Student: The target is a DUF6673 family protein from Clostridia, with this sequence: MIINLNGVELDFDMTNVDFYEKYMENADDLDVAMNTELTDTEKEDYRKVVELFRDRCVAMKGFLDKLFGEGTGETVCGVKDDVEVCLDVYVAMCEGVAHDAQRLKKKFPGMNRAQRRAEKSK

The starting minibinder is: SSGGSPMVRLVLAILLTDSPDPEVRAETRAEVDELWEEVKDDDSEVGKLIKRVANELRAELDEIERQ

Predicted complex (target, then binder):
Amino acid sequence: MIINLNGVELDFDMTNVDFYEKYMENADDLDVAMNTELTDTEKEDYRKVVELFRDRCVAMKGFLDKLFGEGTGETVCGVKDDVEVCLDVYVAMCEGVAHDAQRLKKKFPGMNRAQRRAEKSK
Amino acid sequence: SSGGSPMVRLVLAILLTDSPDPEVRAETRAEVDELWEEVKDDDSEVGKLIKRVANELRAELDEIERQ
């Protein structure tokens, strides 16, 4: 499925086993970076806030590079570390992936990729 | 770890909801319920997405059980 991330069209091909594996292997680290919260004490130190925002941008760009190739993160998110852009890209990606999984299930009810694994495993 | 983040767990739950194996469906329902509890007070856009999809999956599981 083609997902538009900040004006860039990317093929989230969840039916491709290699792509699906890359998504599953790399999504956890991205989700951790995006959902890490600073303590109230840490929020008082602007340097810790800046570091968190930079880490989120690096995580989002790195995820895109791993899935779609080197340079993709910069193309989608820009050269600068803009945390608002990186967060908007993250949200759009999550929505697109959820919709693609639902589309695949509807097209092959009872015969999706996970079902084939369930039939094999027991 | 296995299933790890809420989004990874949500994707797996979507793909397993209509499994022909009732044990897989029961495990999927438990995972969907756990996801709901984890994000029920999360007002972020991703939290809202997860809650919306979790409710859809629960309704779908209920429909399958009626058949």
């Amino acid at each position: 499925m083609i997902i538009n991330l900040n004006g860039v069209e990317l093929d989230f091909d969840m039916t491709n086993v290699d792509f699906y594996e890359k998504y599953m292997e790399n999504a956890d680290d991205l989700d951790v970076a995006m959902n890490t919260e600073l303590t109230d004490t840490e929020k008082e130190d602007y340097r810790k806030v800046v570091e968190l925002f930079r880490d989120r941008c690096v995580a989002m760009k790195g995820f895109l590079d791993k899935l779609f190739g080197e340079g993709t993160g910069e193309t989608v998110c820009g050269v600068k570390d803009d945390v608002e852009v990186c967060l908007d890209v993250y949200v759009a990606m999550c929505e697109g992936v959820a919709h693609d999984a639902q589309r695949l299930k509807k097209k092959f009810p009872g015969m999706n990729r996970a079902q084939r694994r369930a039939e094999k495993s027991k | 770890s296995s299933g790890g983040s809420p989004m990874v767990r949500l994707v797996l739950a979507i793909l397993l909801t209509d499994s022909p194996d009732p044990e897989v469906r029961a495990e999927t329902r438990a995972e969907v319920d756990e996801l709901w509890e984890e994000v029920k007070d999360d007002d972020s856009e991703v939290g809202k997405l997860i809650k919306r999809v979790a409710n859809e999956l629960r309704a779908e599981l209920d429909e399958i059980e009626r058949q």

Tutor: All structures and binding effects here are predicted, with nothing measured at the bench.

Student: What happens when binder serine 1 goes to isoleucine and glutamate 60 to arginine?

Tutor: Computed binding goes down. Position 1 has no settled partner either way, but Glu60, on helix 3, forms a salt bridge with target Lys105. Arginine only grazes that lysine, plausibly because like charges repel. Binder Ile14 and Asp18 also lose hydrogen bonds to the target. The starting design remains the template.

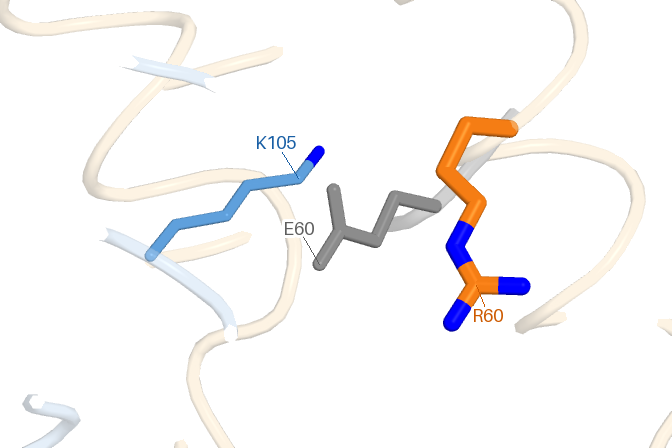
Glutamate 60 to arginine beside target Lys105, with the old side chain gray, the new one orange and the target's residues blue. The close-ups each come from a single predicted structure, whose polar contacts are dashed; the text counts only contacts that most of the models share.

Student: What about methionine 7 to proline with leucine 15 to isoleucine?

Tutor: This mutant is a poorer predicted binder. Both sit on helix 1. Met7 rests against target Asp31 and Cys94, while proline reaches only Asp31. Leu15 meets target Tyr20 and Ala101, while isoleucine just brushes Tyr20. Both substitutions thin the packing, so either could be responsible.

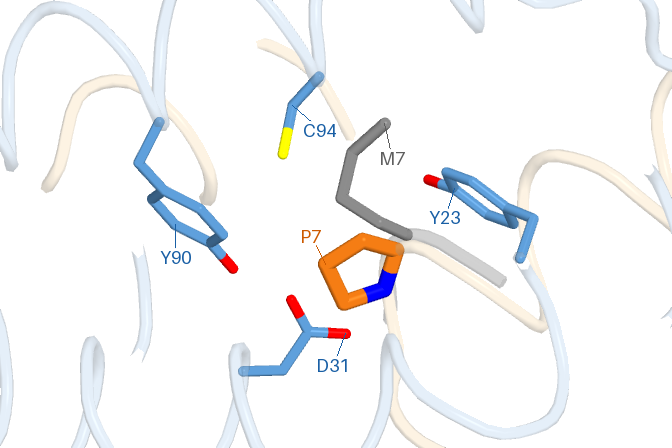
Methionine 7 to proline, with target Tyr23, Asp31, Tyr90 and Cys94.

Student: And isoleucine 14 to histidine with glutamate 56 to tryptophan?

Tutor: It underperforms badly in silico, with no dependable placement on the target. In the template, Ile14 on helix 1 nestles against target Ala98, Ala101 and Gln102, whereas Glu56 hardly reaches Gln102. A polar ring may suit that alanine patch poorly, though the bulky tryptophan could also interfere.

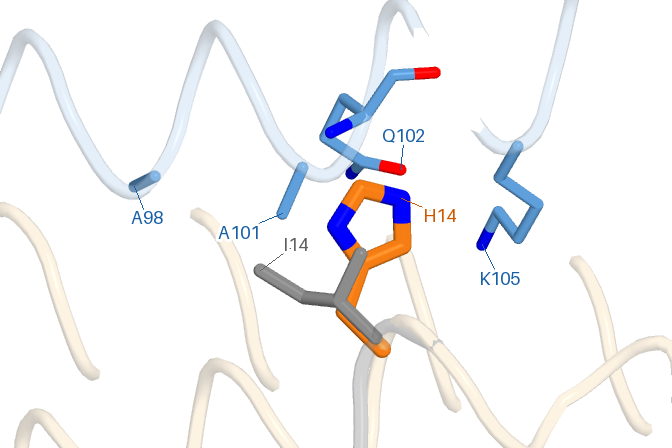
Isoleucine 14 to histidine, overlaid on the template's pose, with target Ala98, Ala101, Gln102 and Lys105.

Student: How does isoleucine 14 to threonine fare alongside valine 53 to leucine?

Tutor: It is inferior by the score. The smaller, more polar threonine lets go of target Ala98, which Leu53 picks up from helix 3. The binder shifts, and its Leu15 and Val46 lose target Ala101 and Val91 respectively, so the new packing apparently fails to compensate.

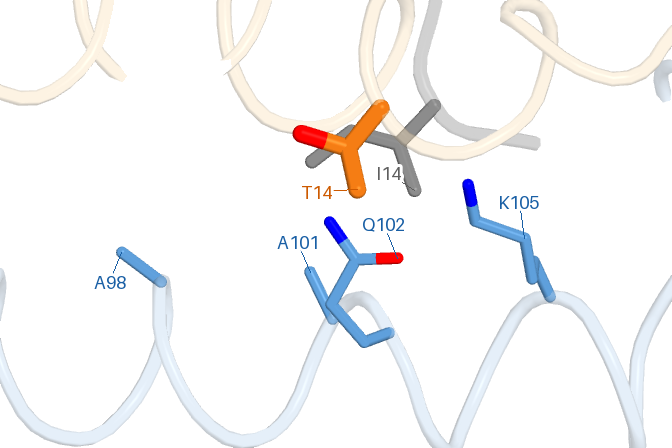
Isoleucine 14 to threonine, with target Ala98, Ala101, Gln102 and Lys105.

Student: Take glutamate 45 to isoleucine and leucine 49 to phenylalanine.

Tutor: Computed binding falls steeply, and the docking becomes uncertain. On the template's helix 3, Glu45 leans on target Val91, and Leu49 on target Cys94 and Glu95. Perhaps shape matters more here than added hydrophobic surface.

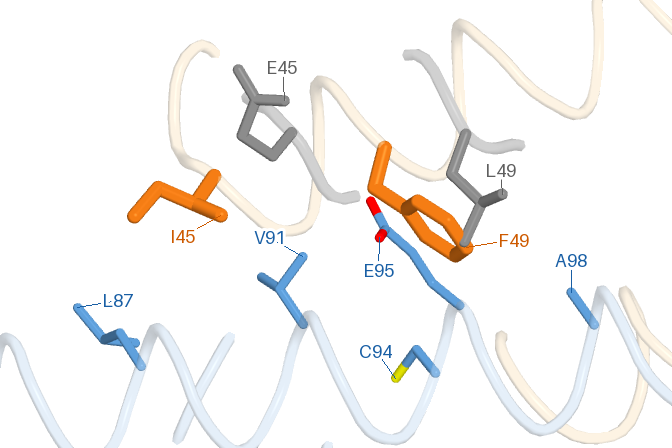
Leucine 49 to phenylalanine and glutamate 45 to isoleucine, with target Val91, Cys94 and Glu95.

Student: What of serine 5 to glycine with threonine 17 to proline?

Tutor: The pair is predicted to be strongly deleterious, and no reliable complex emerges. Ser5, in the loop before helix 1, hydrogen-bonds to target Asp28 and Asp31, and glycine lacks its hydroxyl. Thr17 only skims target Lys105, but proline there may distort helix 1.

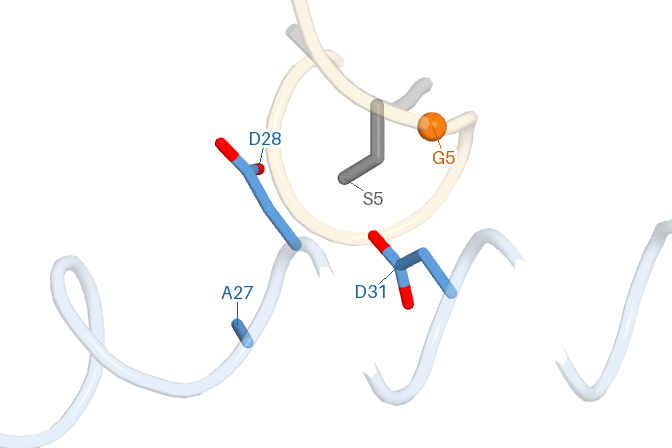
Serine 5 to glycine, with target Ala27, Asp28 and Asp31.

Student: And serine 5 to lysine with leucine 12 to tryptophan?

Tutor: That is a poorer predicted binder. Lysine trades serine's hydrogen bonds for a salt bridge with target Asp28, while tryptophan meets target Met24 as leucine does. The binder moves, gaining backbone hydrogen bonds to target Asp31, but its Asp18 and Val46 lose target Asn112 and Val91. Complementary charge evidently guarantees no net gain.

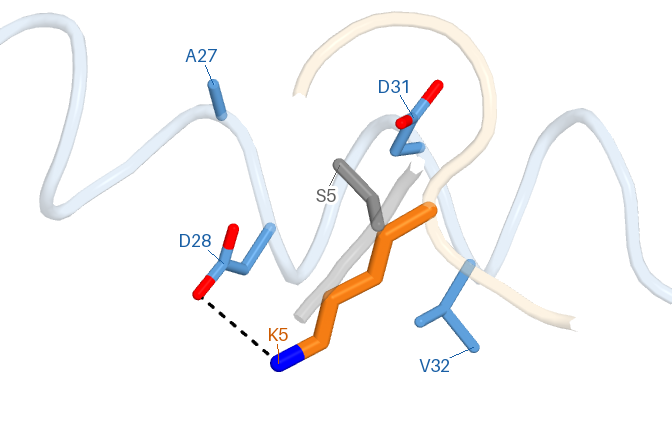
Serine 5 to lysine, with target Asp28, Asp31 and Val32.

Student: How about leucine 15 to valine and leucine 16 to methionine?

Tutor: They are predicted to be neutral, and the template stays. Val15 exchanges target Tyr20 and Ala101 for Leu104, so one hydrophobic contact may stand in for others. Neither residue at 16 holds on to the target.

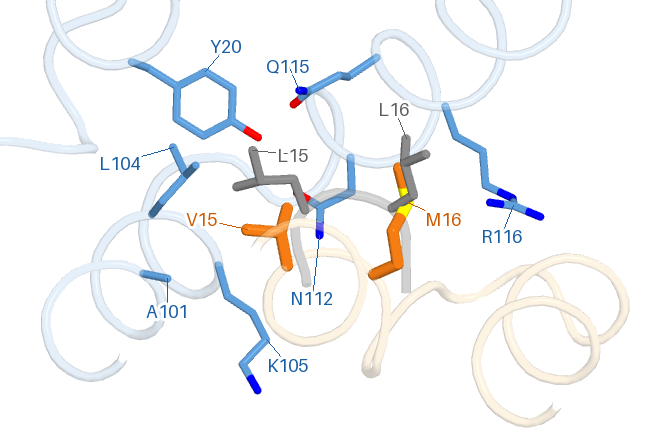
Leucine 15 to valine and leucine 16 to methionine, with target Tyr20, Ala101, Leu104 and Asn112.

Student: What follows from serine 5 to proline with valine 46 to alanine?

Tutor: The mutant is far inferior by the score and cannot be placed with confidence. Proline has neither a hydroxyl nor a backbone NH to offer the target's aspartates. Val46, on helix 3, lies against target Tyr90, Val91 and Cys94, a hydrophobic patch that alanine probably underfills.

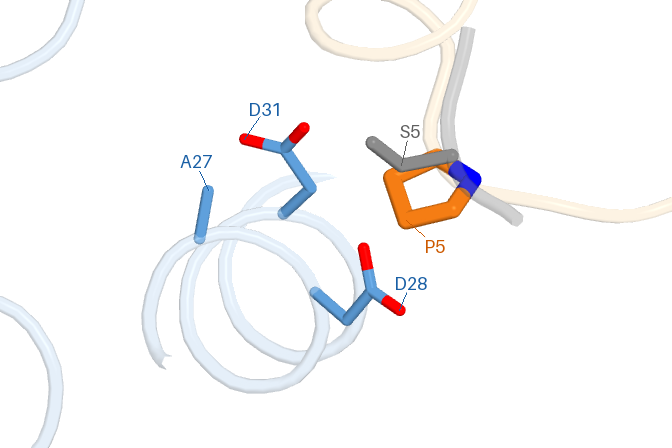
Serine 5 to proline, with target Ala27, Asp28 and Asp31.

Student: And aspartate 18 to glutamate with leucine 57 to proline?

Tutor: Computed binding goes down, and the bound arrangement is unclear. Asp18, in the loop after helix 1, touches target Lys105 and hydrogen-bonds to Asn112, a fit that extra length might spoil. Leu57 scarcely meets the target, but proline could kink helix 3.

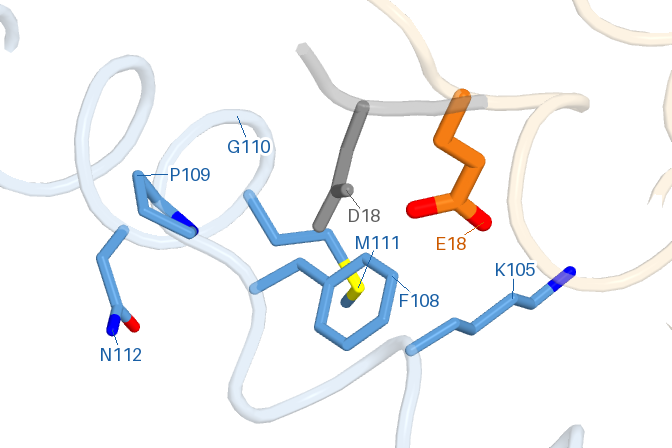
Aspartate 18 to glutamate, with target Lys105, Pro109 and Asn112.

Student: What about leucine 16 to asparagine and proline 20 to alanine?

Tutor: This mutant outperforms the starting design in silico and becomes the template. Position 16 still has no lasting partner, and loop residue 20 gives up packing against target Gln115 for a faint touch of Arg113. These contacts do not explain the gain.

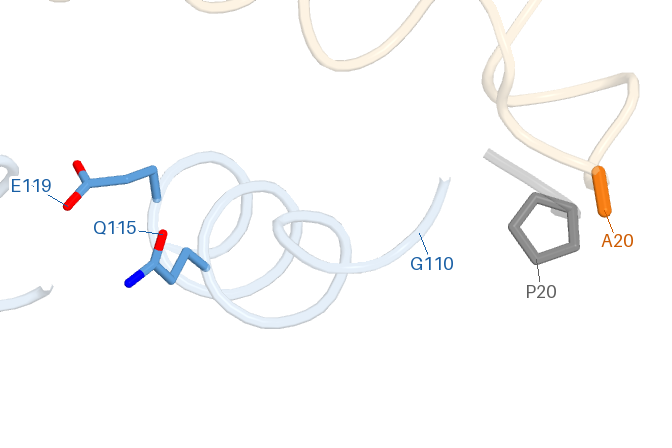
Proline 20 to alanine, with target Gly110, Gln115 and Glu119.

Student: On that template, what do isoleucine 14 to threonine and valine 24 to phenylalanine do?

Tutor: They give a much poorer predicted binder. Threonine again loses target Ala98, and this time the backbone hydrogen bond to target Lys105 too. Residue 24, on helix 2, lies against target Arg116 either way. Suspicion falls on threonine, although neither mutant containing it isolates its effect.

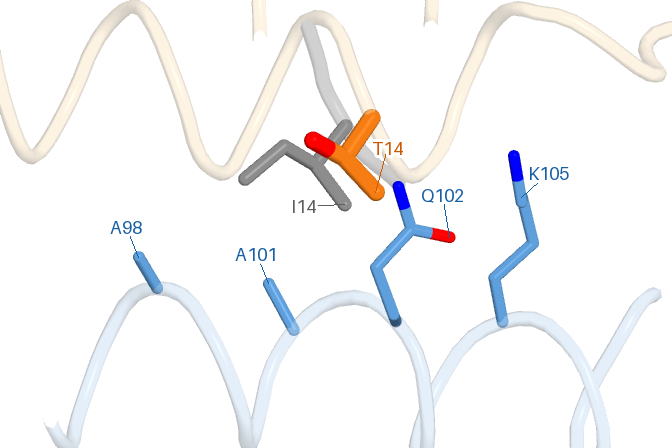
Isoleucine 14 to threonine, with target Ala98, Ala101, Gln102 and Lys105.

Student: Consider glutamate 27 to aspartate, arginine 52 to histidine, glutamate 56 to isoleucine and glutamate 60 to glutamine.

Tutor: Computed binding drops sharply, leaving no trustworthy pose. In the template, Glu27 has no regular partner, and Arg52 and Glu56 merely graze target Glu95 and Gln102. Glutamine cannot keep Glu60's salt bridge to target Lys105, a likely cost, though the other substitutions may contribute.

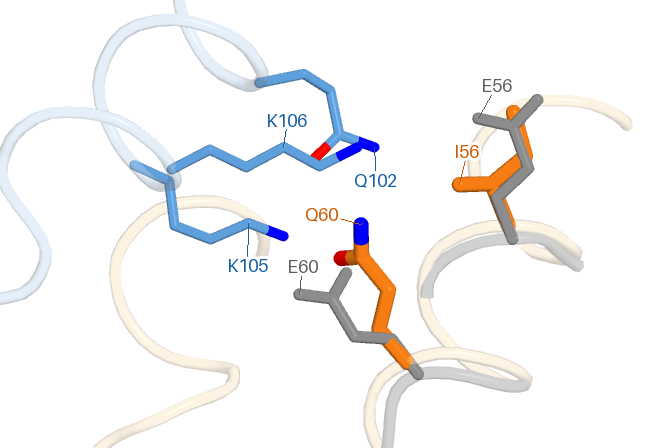
Glutamate 60 to glutamine and glutamate 56 to isoleucine, overlaid on the template's pose, with target Gln102, Lys105 and Lys106.

Student: And serine 5 to lysine with threonine 17 to tyrosine?

Tutor: Together they are predicted to be highly deleterious. Lys5 again swaps serine's hydrogen bonds for a salt bridge to target Asp28. Thr17 hydrogen-bonds to target Lys105 in this template, whereas tyrosine only rests against it. Binder Val8 and Leu15 also lose target Met24 and Ala101, suggesting that helix 1 sits less snugly.

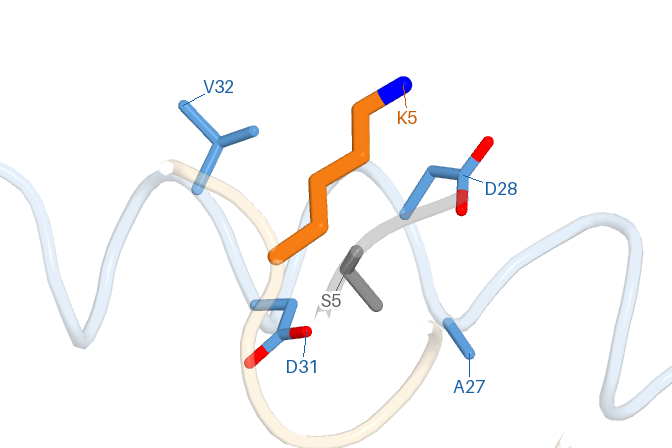
Serine 5 to lysine, with target Asp28, Asp31 and Val32.

Student: What of glycine 4 to histidine and serine 19 to aspartate?

Tutor: Computed binding goes up, and both enter the template. Each original loop residue makes only glancing contact. His4 now hydrogen-bonds to target Asp28 and Glu119, while Asp19 forms a salt bridge with target Arg113. Polar links at both ends of helix 1 seem to outweigh a few lost contacts, but the credit cannot be divided.

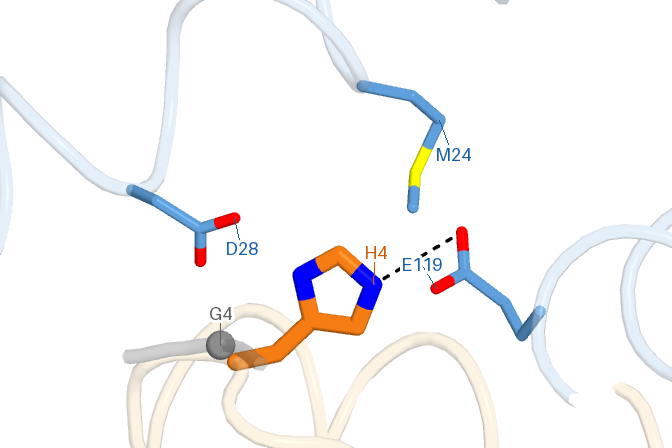
Glycine 4 to histidine, with target Met24, Asp28 and Glu119.

Student: How about leucine 12 to isoleucine, aspartate 18 to asparagine, alanine 20 to proline and glutamate 38 to aspartate?

Tutor: The mutant is superior by the score and becomes the template. Asp18 by now only leans on target Lys105; asparagine also hydrogen-bonds to that residue's backbone and touches target Pro109. Its amide can donate a hydrogen bond, unlike a carboxylate, which may explain the gain. Ile12 eases away from target Met24, the restored Pro20 brushes target Pro109 and Gly110, and residue 38 stays unengaged.

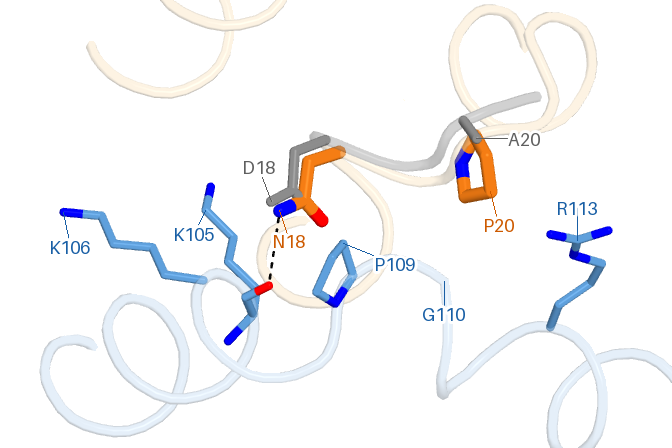
Aspartate 18 to asparagine and alanine 20 to proline, with target Lys105, Pro109 and Gly110.

Student: And threonine 17 to serine with proline 22 to alanine?

Tutor: Computed binding is essentially unchanged, so neither is kept. Serine hydrogen-bonds to target Lys105, which Thr17 hardly reaches in this template, and position 22 on helix 2 has no stable contact either way. An added hydrogen bond need not bring an advantage, perhaps because water competes for it.

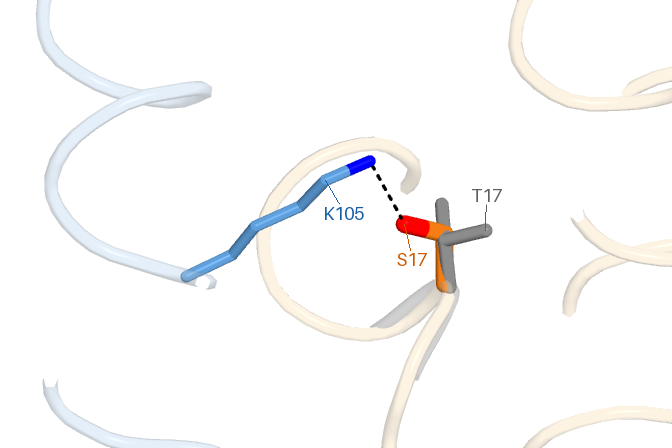
Threonine 17 to serine, with target Lys105.

Student: What about serine 5 to glutamate and isoleucine 14 to phenylalanine?

Tutor: It underperforms by a wide margin in silico, with no convincing docked position. Glutamate brings negative charge to where serine bonds with target Asp28 and Asp31. Phenylalanine may be too large for isoleucine's seat against target Ala98 and Ala101. Either could upset the fit.

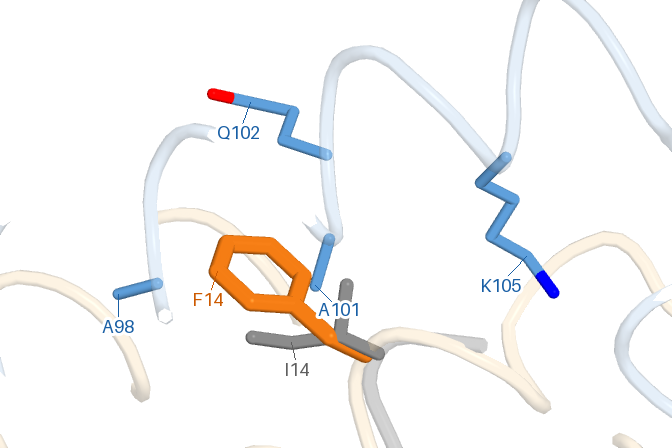
Isoleucine 14 to phenylalanine, with target Ala98, Ala101, Gln102 and Lys105.

Student: Which design comes out best overall?

Tutor: The current template, a far better predicted binder than the start, with a confidently modelled interface. It carries His4, Ile12, Asn16, Asn18, Asp19 and Asp38, with position 20 back to proline.

Its sequence is: SSGHSPMVRLVIAILNTNDPDPEVRAETRAEVDELWEDVKDDDSEVGKLIKRVANELRAELDEIERQ

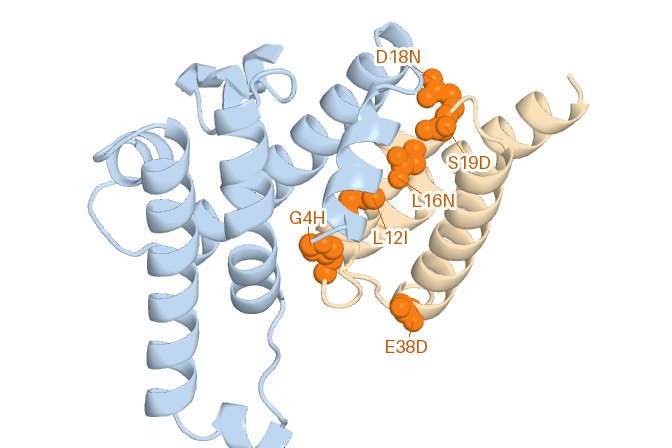
The whole final complex, with the target pale blue, the binder pale orange and side chains that differ from the start as orange spheres.

Student: So what does this target want from a binder?

Tutor: The predictions favor a hydrophobic center bordered by polar contacts. On binder helix 1, Met7 meets target Cys94, Val8 meets target Ala27 and Asp28, and Val11 meets target Tyr23. Binder Ile14 and Leu15 cover the target's Ala98, Ala101 and Leu104. From helix 3, Glu45, Val46 and Leu49 cover the patch around target Val91 and Cys94. Medium-sized aliphatic side chains do most of this packing.

At the edges, the predictions favor hydrogen-bond donors, His4 and Ser5, facing the acidic patch of target Asp28 and Asp31. Target Lys105 takes an amide from binder position 18 at its backbone and a negative charge from position 60 at its side chain.

They disfavor mutants that replace Ser5, put polar or aromatic residues at 14, remove the acid at 60, shrink Val46, enlarge Leu49 or introduce proline into helices 1 and 3. Since every substitution comes with at least one other, each of these preferences remains an inference.